The target is a bacterial DUF433 domain-containing protein.

Target sequence: MTQSQLEQQLLSLTPVEKAQAIQILTQTLQNETSGITKTPGVCGGAACIANTRIPVWVLVGYRRLKISDAELLKCYPTLTAIDLVNAWAYAAAYGEEIEQAIRDNEQG

Starting nanobody (VHH), numbered sequentially rather than by an antibody scheme: QVQLVESGGGLVQAGGSLRLSCAASGFTDDAYTMAWFRRAPGKEREFVAAIIWAFGSTYYADSVKGRFTISRDHAKNTVSLQMNSLRPEDTAVYYCAARNPDNYLFVRPNLYGYWGQGTRVTVSA

Here is the predicted structure of the unmutated complex.
Amino acid sequence: MTQSQLEQQLLSLTPVEKAQAIQILTQTLQNETSGITKTPGVCGGAACIANTRIPVWVLVGYRRLKISDAELLKCYPTLTAIDLVNAWAYAAAYGEEIEQAIRDNEQG
Amino acid sequence: QVQLVESGGGLVQAGGSLRLSCAASGFTDDAYTMAWFRRAPGKEREFVAAIIWAFGSTYYADSVKGRFTISRDHAKNTVSLQMNSLRPEDTAVYYCAARNPDNYLFVRPNLYGYWGQGTRVTVSA
């Protein structure tokens, strides 16, 4: 399935179907190996993209500043689009953890 | 070795304009954020503006929005700050700074690892 075909299928969903698809995809990503790891001694144990020192909370912070996925991939050339999908799924599943990390960073 | 060199400071009357430049060397183009900070006499350094080098995305302190414009020149490896409608409270030493993209905050000077020597801007009433 092409990216354009997928987009067309998603845009054709009713609001109820969109809500159901979001719920299914979120739960499926939570049930898989997430591509996100917490390693003692790496970034204070923060959730990072697997095999990197790039914390999910940093990526979420940039997204809140309206930095696109394409721009992030240029800033972090070792990351793939799948890594960002995993980071966003993690942030959706563990929102309180990510919000706390952002608050801690912004307090100083 | 990373080096930052500012230029373009001087004396200007209120309402006037100046353009500061920061020549950067020793960086990769994809890896850093460039910023301007300023320090008025007796005050701590304050954030003025930032640009993410790779994309040209820009951010400004509220006190300068609409008056200052940060820009980049890939060919010259320079970052510029165009300062318009200058006010006496803009009087300060202006510093160019740089950091790797390991934090999304642009306003905290302690997150910047590389600094220029500064260029003085004086705005007379």

All structures and binding outcomes described here are computational predictions, and none comes from an assay.

Step 1 introduces Y59L in CDR2, after which binding of the target is predicted to deteriorate. The mutation replaces an aromatic ring and its hydroxyl with a smaller aliphatic group. Neither the starting design nor the variant can be placed reliably on the target, so no contact explains the difference. The starting design remains the reference, meaning the best design so far.

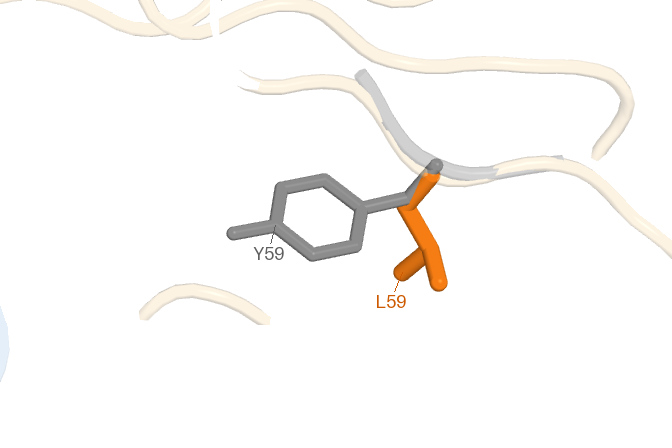
Y59L is shown with the old binder laid onto the new pose, the old side chain gray and the new one orange; target residues, blue in close-ups, are too distant to be drawn here. Throughout, dashed lines are the polar contacts of just the one model drawn; some don't hold up in repeat predictions, and the text doesn't count them.

Step 2 makes the CDR3 mutation L105N, which is predicted to be detrimental as far as binding the target goes. A hydrophobic side chain gives way to a polar amide of similar size. The binding mode is uncertain both before and after, leaving the loss without a structural explanation, and the mutation is not kept.

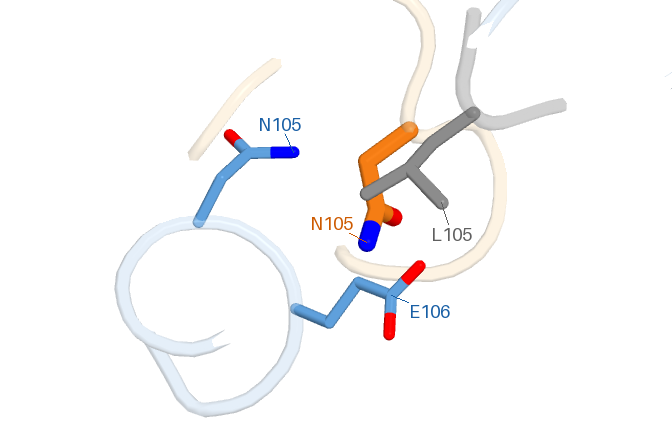
L105N is shown with target Asn105 and Glu106.

Step 3 combines S57Y/P101A/R108K, and computed binding affinity turns out lower. The mutations add an aromatic ring to CDR2 and, in CDR3, remove a proline and exchange one basic residue for another. The binder still has no well-defined position on the target, and the three effects cannot be separated. The reference is unchanged.

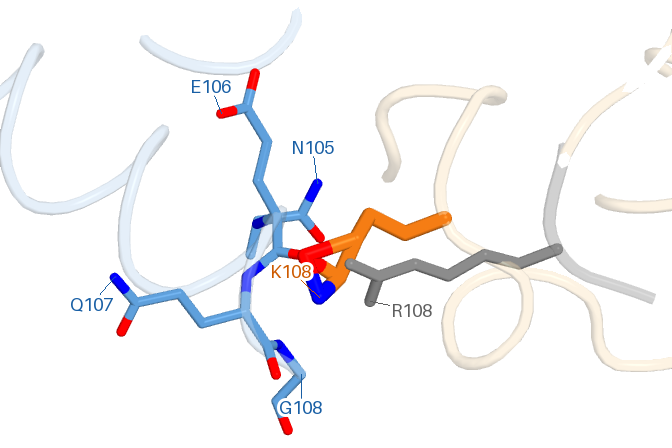
R108K is shown with target Asn105, Glu106, Gln107 and Gly108.

Step 4 introduces P101L/F106L in CDR3, and predicted binding improves greatly. The complex now has a well-defined structure. Binder Leu101 forms hydrogen bonds through its backbone to target Tyr62 and Tyr76 and rests against Tyr62 and Cys75, while binder Leu106 meets target Leu65. Replacing proline frees a backbone NH and relaxes the loop's geometry, which may allow these interactions, although the smaller side chain at 106 could also contribute. Both mutations are carried into the new reference.

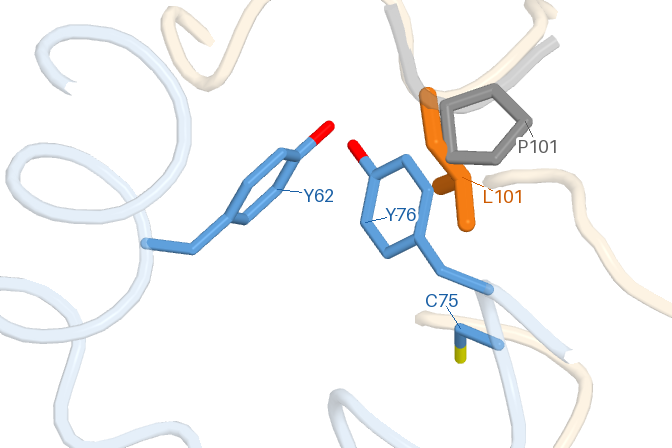
P101L is shown with target Tyr62, Cys75 and Tyr76.

Step 5 tests A54S/L105K, which is strongly detrimental to modelled binding. In CDR2, Ala54 only grazes target Cys75, and serine makes similarly marginal contact with Lys74 and Cys75. In CDR3, Leu105 lies against target Asn105 and Glu106, whereas lysine keeps only the Glu106 contact and adds a salt bridge to it. The charge pair may not repay the lost packing and the cost of desolvation, but the serine could share the blame. Neither mutation is kept.

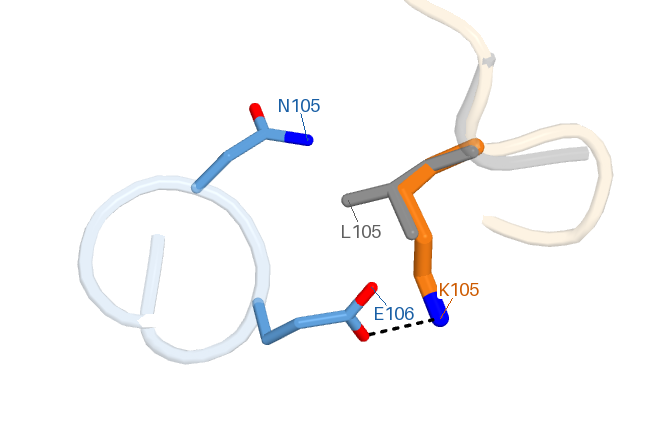
L105K is shown with target Asn105 and Glu106.

Step 6 pairs Y59F/N100D, and predicted affinity turns out much lower. In the reference, binder Tyr59 sits against target Leu65 and forms a hydrogen bond to its backbone, while binder Asn100 just brushes target Tyr62. The variant has no reliable placement. Phenylalanine lacks the hydroxyl needed for that bond, and aspartate brings a charge to the edge of the interface, so either could be responsible. The reference stands.

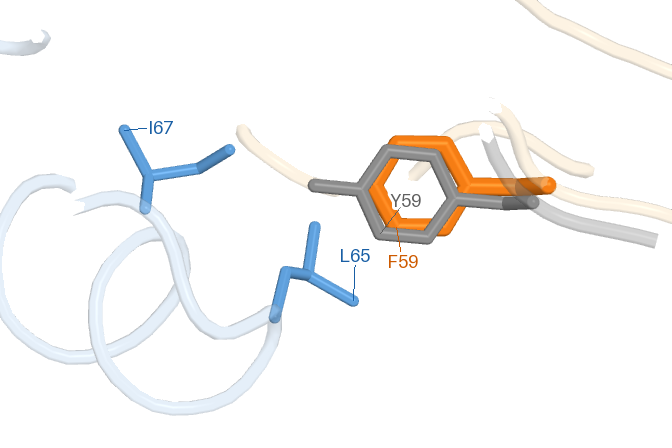
Y59F is shown with target Leu65 and Ile67.

Step 7 introduces F55T/D102N/Y104F, after which modelled binding deteriorates sharply. Binder Phe55 in CDR2 normally covers target Glu71, Lys74 and Cys75, and Asp102 in CDR3 lightly touches Val58 and Tyr62. Binder Tyr104 lies against the target's helical residues Trp57, Gly61, Tyr62 and Glu106, with hydrogen bonds to Asn105 and Glu106. Altering two contact patches at once may be why the binding mode becomes uncertain, but no single mutation is isolated. The set is discarded.

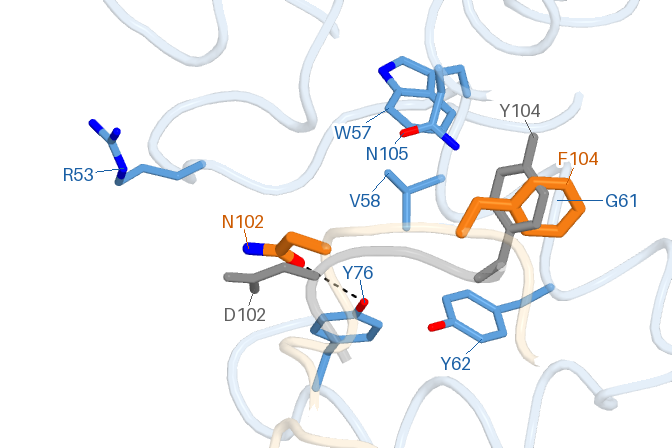
Y104F and D102N are shown with target Arg53, Trp57, Val58, Gly61, Tyr62, Tyr76 and Asn105.

Step 8 tests Y104N alone, and as far as binding the target goes, it is predicted to be highly detrimental. Asparagine can still form hydrogen bonds, but it has neither the reach nor the flat surface that tyrosine presents to target Trp57, Gly61 and Tyr62. The complex is no longer well defined, which suggests that the large aromatic side chain anchors CDR3. Tyr104 stays in the reference.

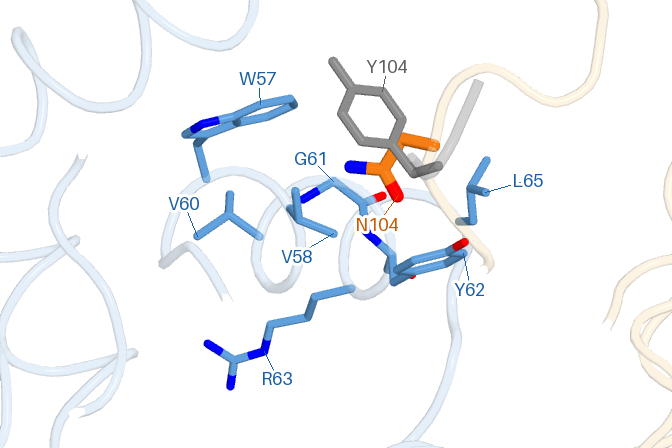
Y104N is shown with the variant laid onto the earlier design's pose, beside target Trp57, Val58, Val60, Gly61, Tyr62, Arg63 and Leu65.

Step 9 combines F55V/N103G/Y104F, and computed affinity turns out far lower. Binder Val55 retains the contacts with target Glu71, Lys74 and Cys75. Gly103 keeps a backbone hydrogen bond to target Tyr62 but lacks the bond that Asn103 makes to target Asn105. Phe104 preserves the ring packing, reaches target Ile102 and bonds to Glu106 through its backbone, yet it too loses a bond to Asn105. Elsewhere, binder Leu101 loses its backbone bond to Tyr62, and Leu105 its contact with Asn105. The thinner hydrogen-bond network is a plausible cause, and the reference is retained.

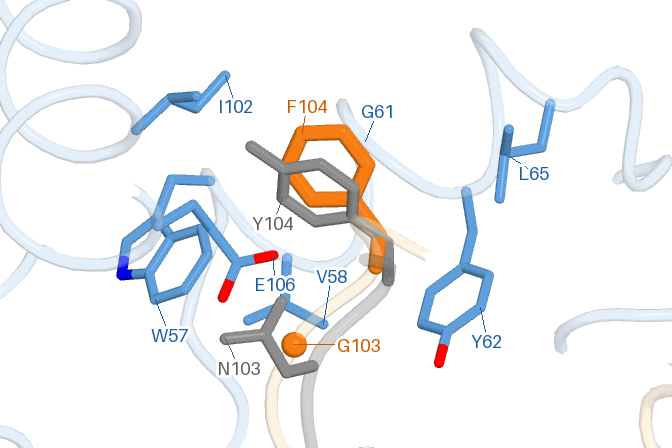
Y104F and N103G are shown with target Trp57, Val58, Gly61, Tyr62, Leu65, Ile102 and Glu106.

Step 10 introduces Y59K/L101G, after which binding is expected to deteriorate severely. Lysine puts a flexible, charged chain where binder Tyr59 meets the hydrophobic Leu65 of the target. Glycine removes the side chain that rests on target Tyr62 and Cys75 and probably loosens CDR3. The variant cannot be positioned with confidence, so these explanations remain inferences, and neither mutation is carried forward.

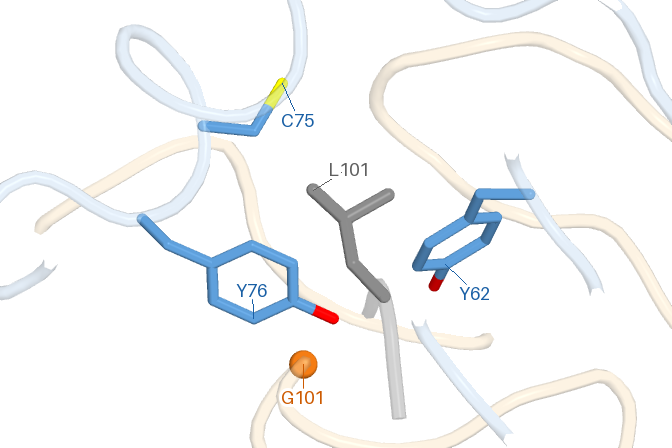
L101G is shown with target Tyr62, Cys75 and Tyr76.

Step 11 tests I52L/Y59F/R99Y, which is strongly detrimental to predicted binding. Binder Leu52 contacts target Ile67 as isoleucine does, and Tyr99, like arginine, scarcely reaches target Tyr62. Phe59 lies against target Leu65 and Ile67 but cannot form the hydrogen bond to the Leu65 backbone. Binder Leu101, though not mutated, loses both its packing and its backbone bond with Tyr62. The cost may therefore combine a missing hydroxyl with a shift in CDR3. The reference is unchanged.

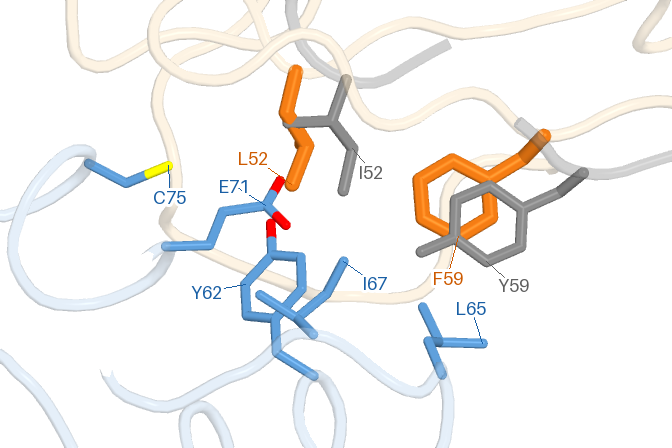
Y59F and I52L are shown with target Tyr62, Leu65, Ile67, Glu71 and Cys75.

Step 12 makes F55V alone, and predicted affinity turns out much higher. Valine touches the same helical residues of the target as phenylalanine, namely Glu71, Lys74 and Cys75, and neighbouring binder Ala54 now settles against Cys75. The compact hydrophobic side chain may let CDR2 sit closer to the helix. This result also suggests that the loss in step 9 stems from N103G, Y104F or the combination, rather than from valine itself. The variant becomes the reference.

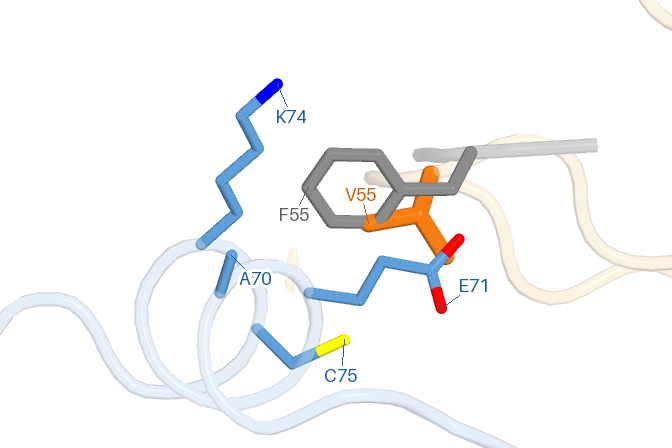
F55V is shown with target Ala70, Glu71, Lys74 and Cys75.

Step 13 introduces L101V/Y104G, and computed binding deteriorates greatly. In the current reference, binder Leu101 lies against target Tyr62, Cys75 and Tyr76, a surface that the shorter, beta-branched valine may fill less well. Glycine at 104 removes the ring and hydroxyl altogether. No dependable binding mode remains, in line with step 8, although the share due to valine is unknown. Both mutations are dropped.

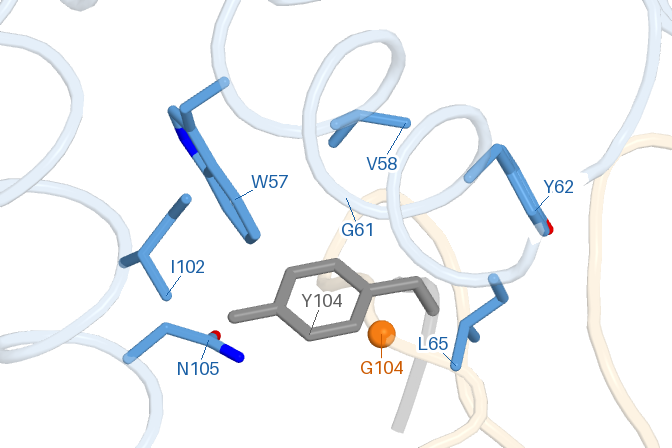
Y104G is shown with target Trp57, Val58, Gly61, Tyr62, Leu65, Ile102 and Asn105.

Step 14 tests N110S in CDR3, which is predicted to be about neutral as far as binding the target goes. Neither asparagine nor serine makes persistent contact with the target from this position, which probably explains the tolerance. Binder Arg108 gains a hydrogen bond to the backbone of target Asn105 without any clear benefit. The reference keeps Asn110.

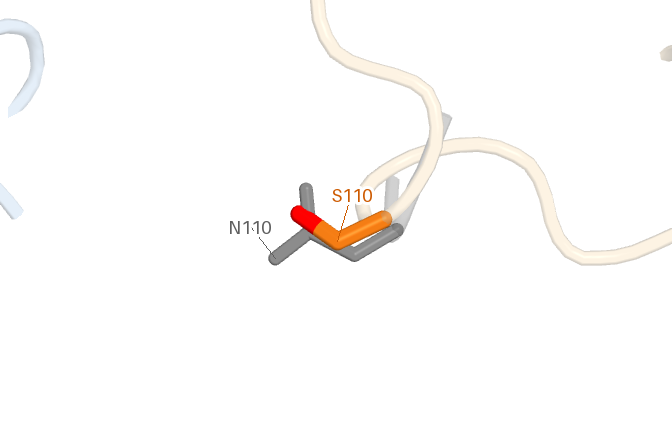
N110S is shown with no target residue near enough to be drawn.

Step 15 combines L101P/Y104F/L106V, and modelled affinity turns out far lower. Proline removes the backbone NH at a position whose backbone bonds to target Tyr62 and Tyr76. Phenylalanine removes the hydroxyl of binder Tyr104, and valine shortens the side chain that meets target Leu65. Any of these could unsettle CDR3, and the variant's placement is too uncertain to distinguish them. The reference stands.

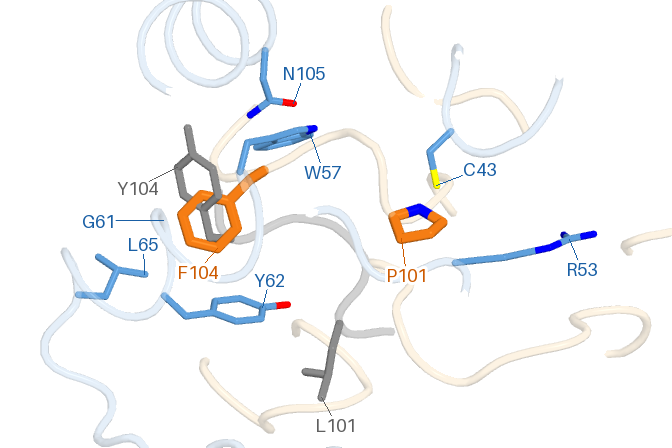
Y104F and L101P are shown with target Cys43, Arg53, Trp57, Gly61, Tyr62, Leu65 and Asn105.

Step 16 introduces R99K/N100T/L105N in CDR3, after which binding of the target is predicted to improve. Binder Lys99 and Thr100 only graze target Tyr62. At binder position 105, leucine's packing against target Asn105 and Glu106 gives way to a hydrogen bond with Glu106. Binder Tyr104 gains contact with target Ile102, and binder Arg108 trades a bond to the Glu106 backbone for bonds to the backbone and side chain of target Asn105. L105N alone is unfavorable in step 2, so either its effect depends on the surrounding interface or its companions supply the gain. All three mutations are kept.

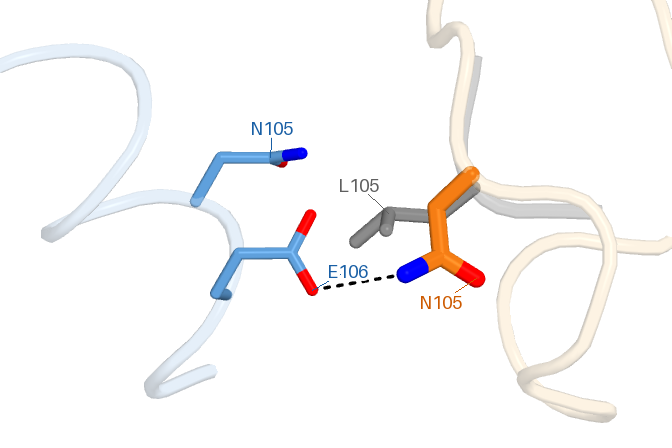
L105N is shown with target Asn105 and Glu106.

The best design overall is that of step 16, which carries F55V/R99K/N100T/P101L/L105N/F106L. It is predicted to bind far better than the starting design, and its interface is modelled with confidence.

Final sequence: QVQLVESGGGLVQAGGSLRLSCAASGFTDDAYTMAWFRRAPGKEREFVAAIIWAVGSTYYADSVKGRFTISRDHAKNTVSLQMNSLRPEDTAVYYCAAKTLDNYNLVRPNLYGYWGQGTRVTVSA

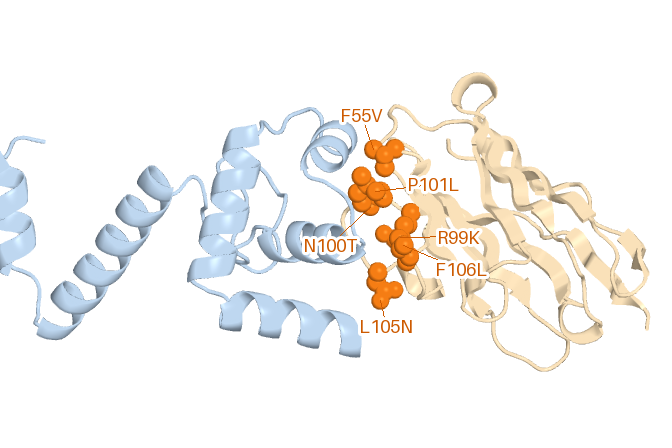
The whole final complex is shown with the target pale blue, the binder pale orange and the side chains that differ from the start as orange spheres.

The predictions favor a binder that covers the largely helical surface around target Tyr62 with hydrophobic side chains and supports them with hydrogen bonds. In CDR3, position 104 calls for tyrosine, which lies against target Trp57, Gly61, Tyr62 and Ile102 and bonds to Asn105 and Glu106. Leucines at 101 and 106 are favored as a pair, the first engaging target Tyr62, Cys75 and Tyr76 and the second Leu65. Binder Asn103, Asn105 and Arg108 supply polar partners for target Asn105 and Glu106.

In CDR2, the models prefer valine to phenylalanine at 55, against target Glu71, Lys74 and Cys75, with binder Ala54 beside it and Ile52 on target Tyr62 and Ile67. They also favor tyrosine at 59, which both touches Leu65 and bonds to its backbone. Position 110 accepts serine as readily as asparagine.

The predictions argue most directly against a small side chain at 104 and leucine at 59. On the less direct evidence of combined mutations, they also disfavor removing the hydroxyl at 59 or 104, placing proline or a shorter side chain at 101, glycine at 103, and lysine at 105 despite its salt bridge.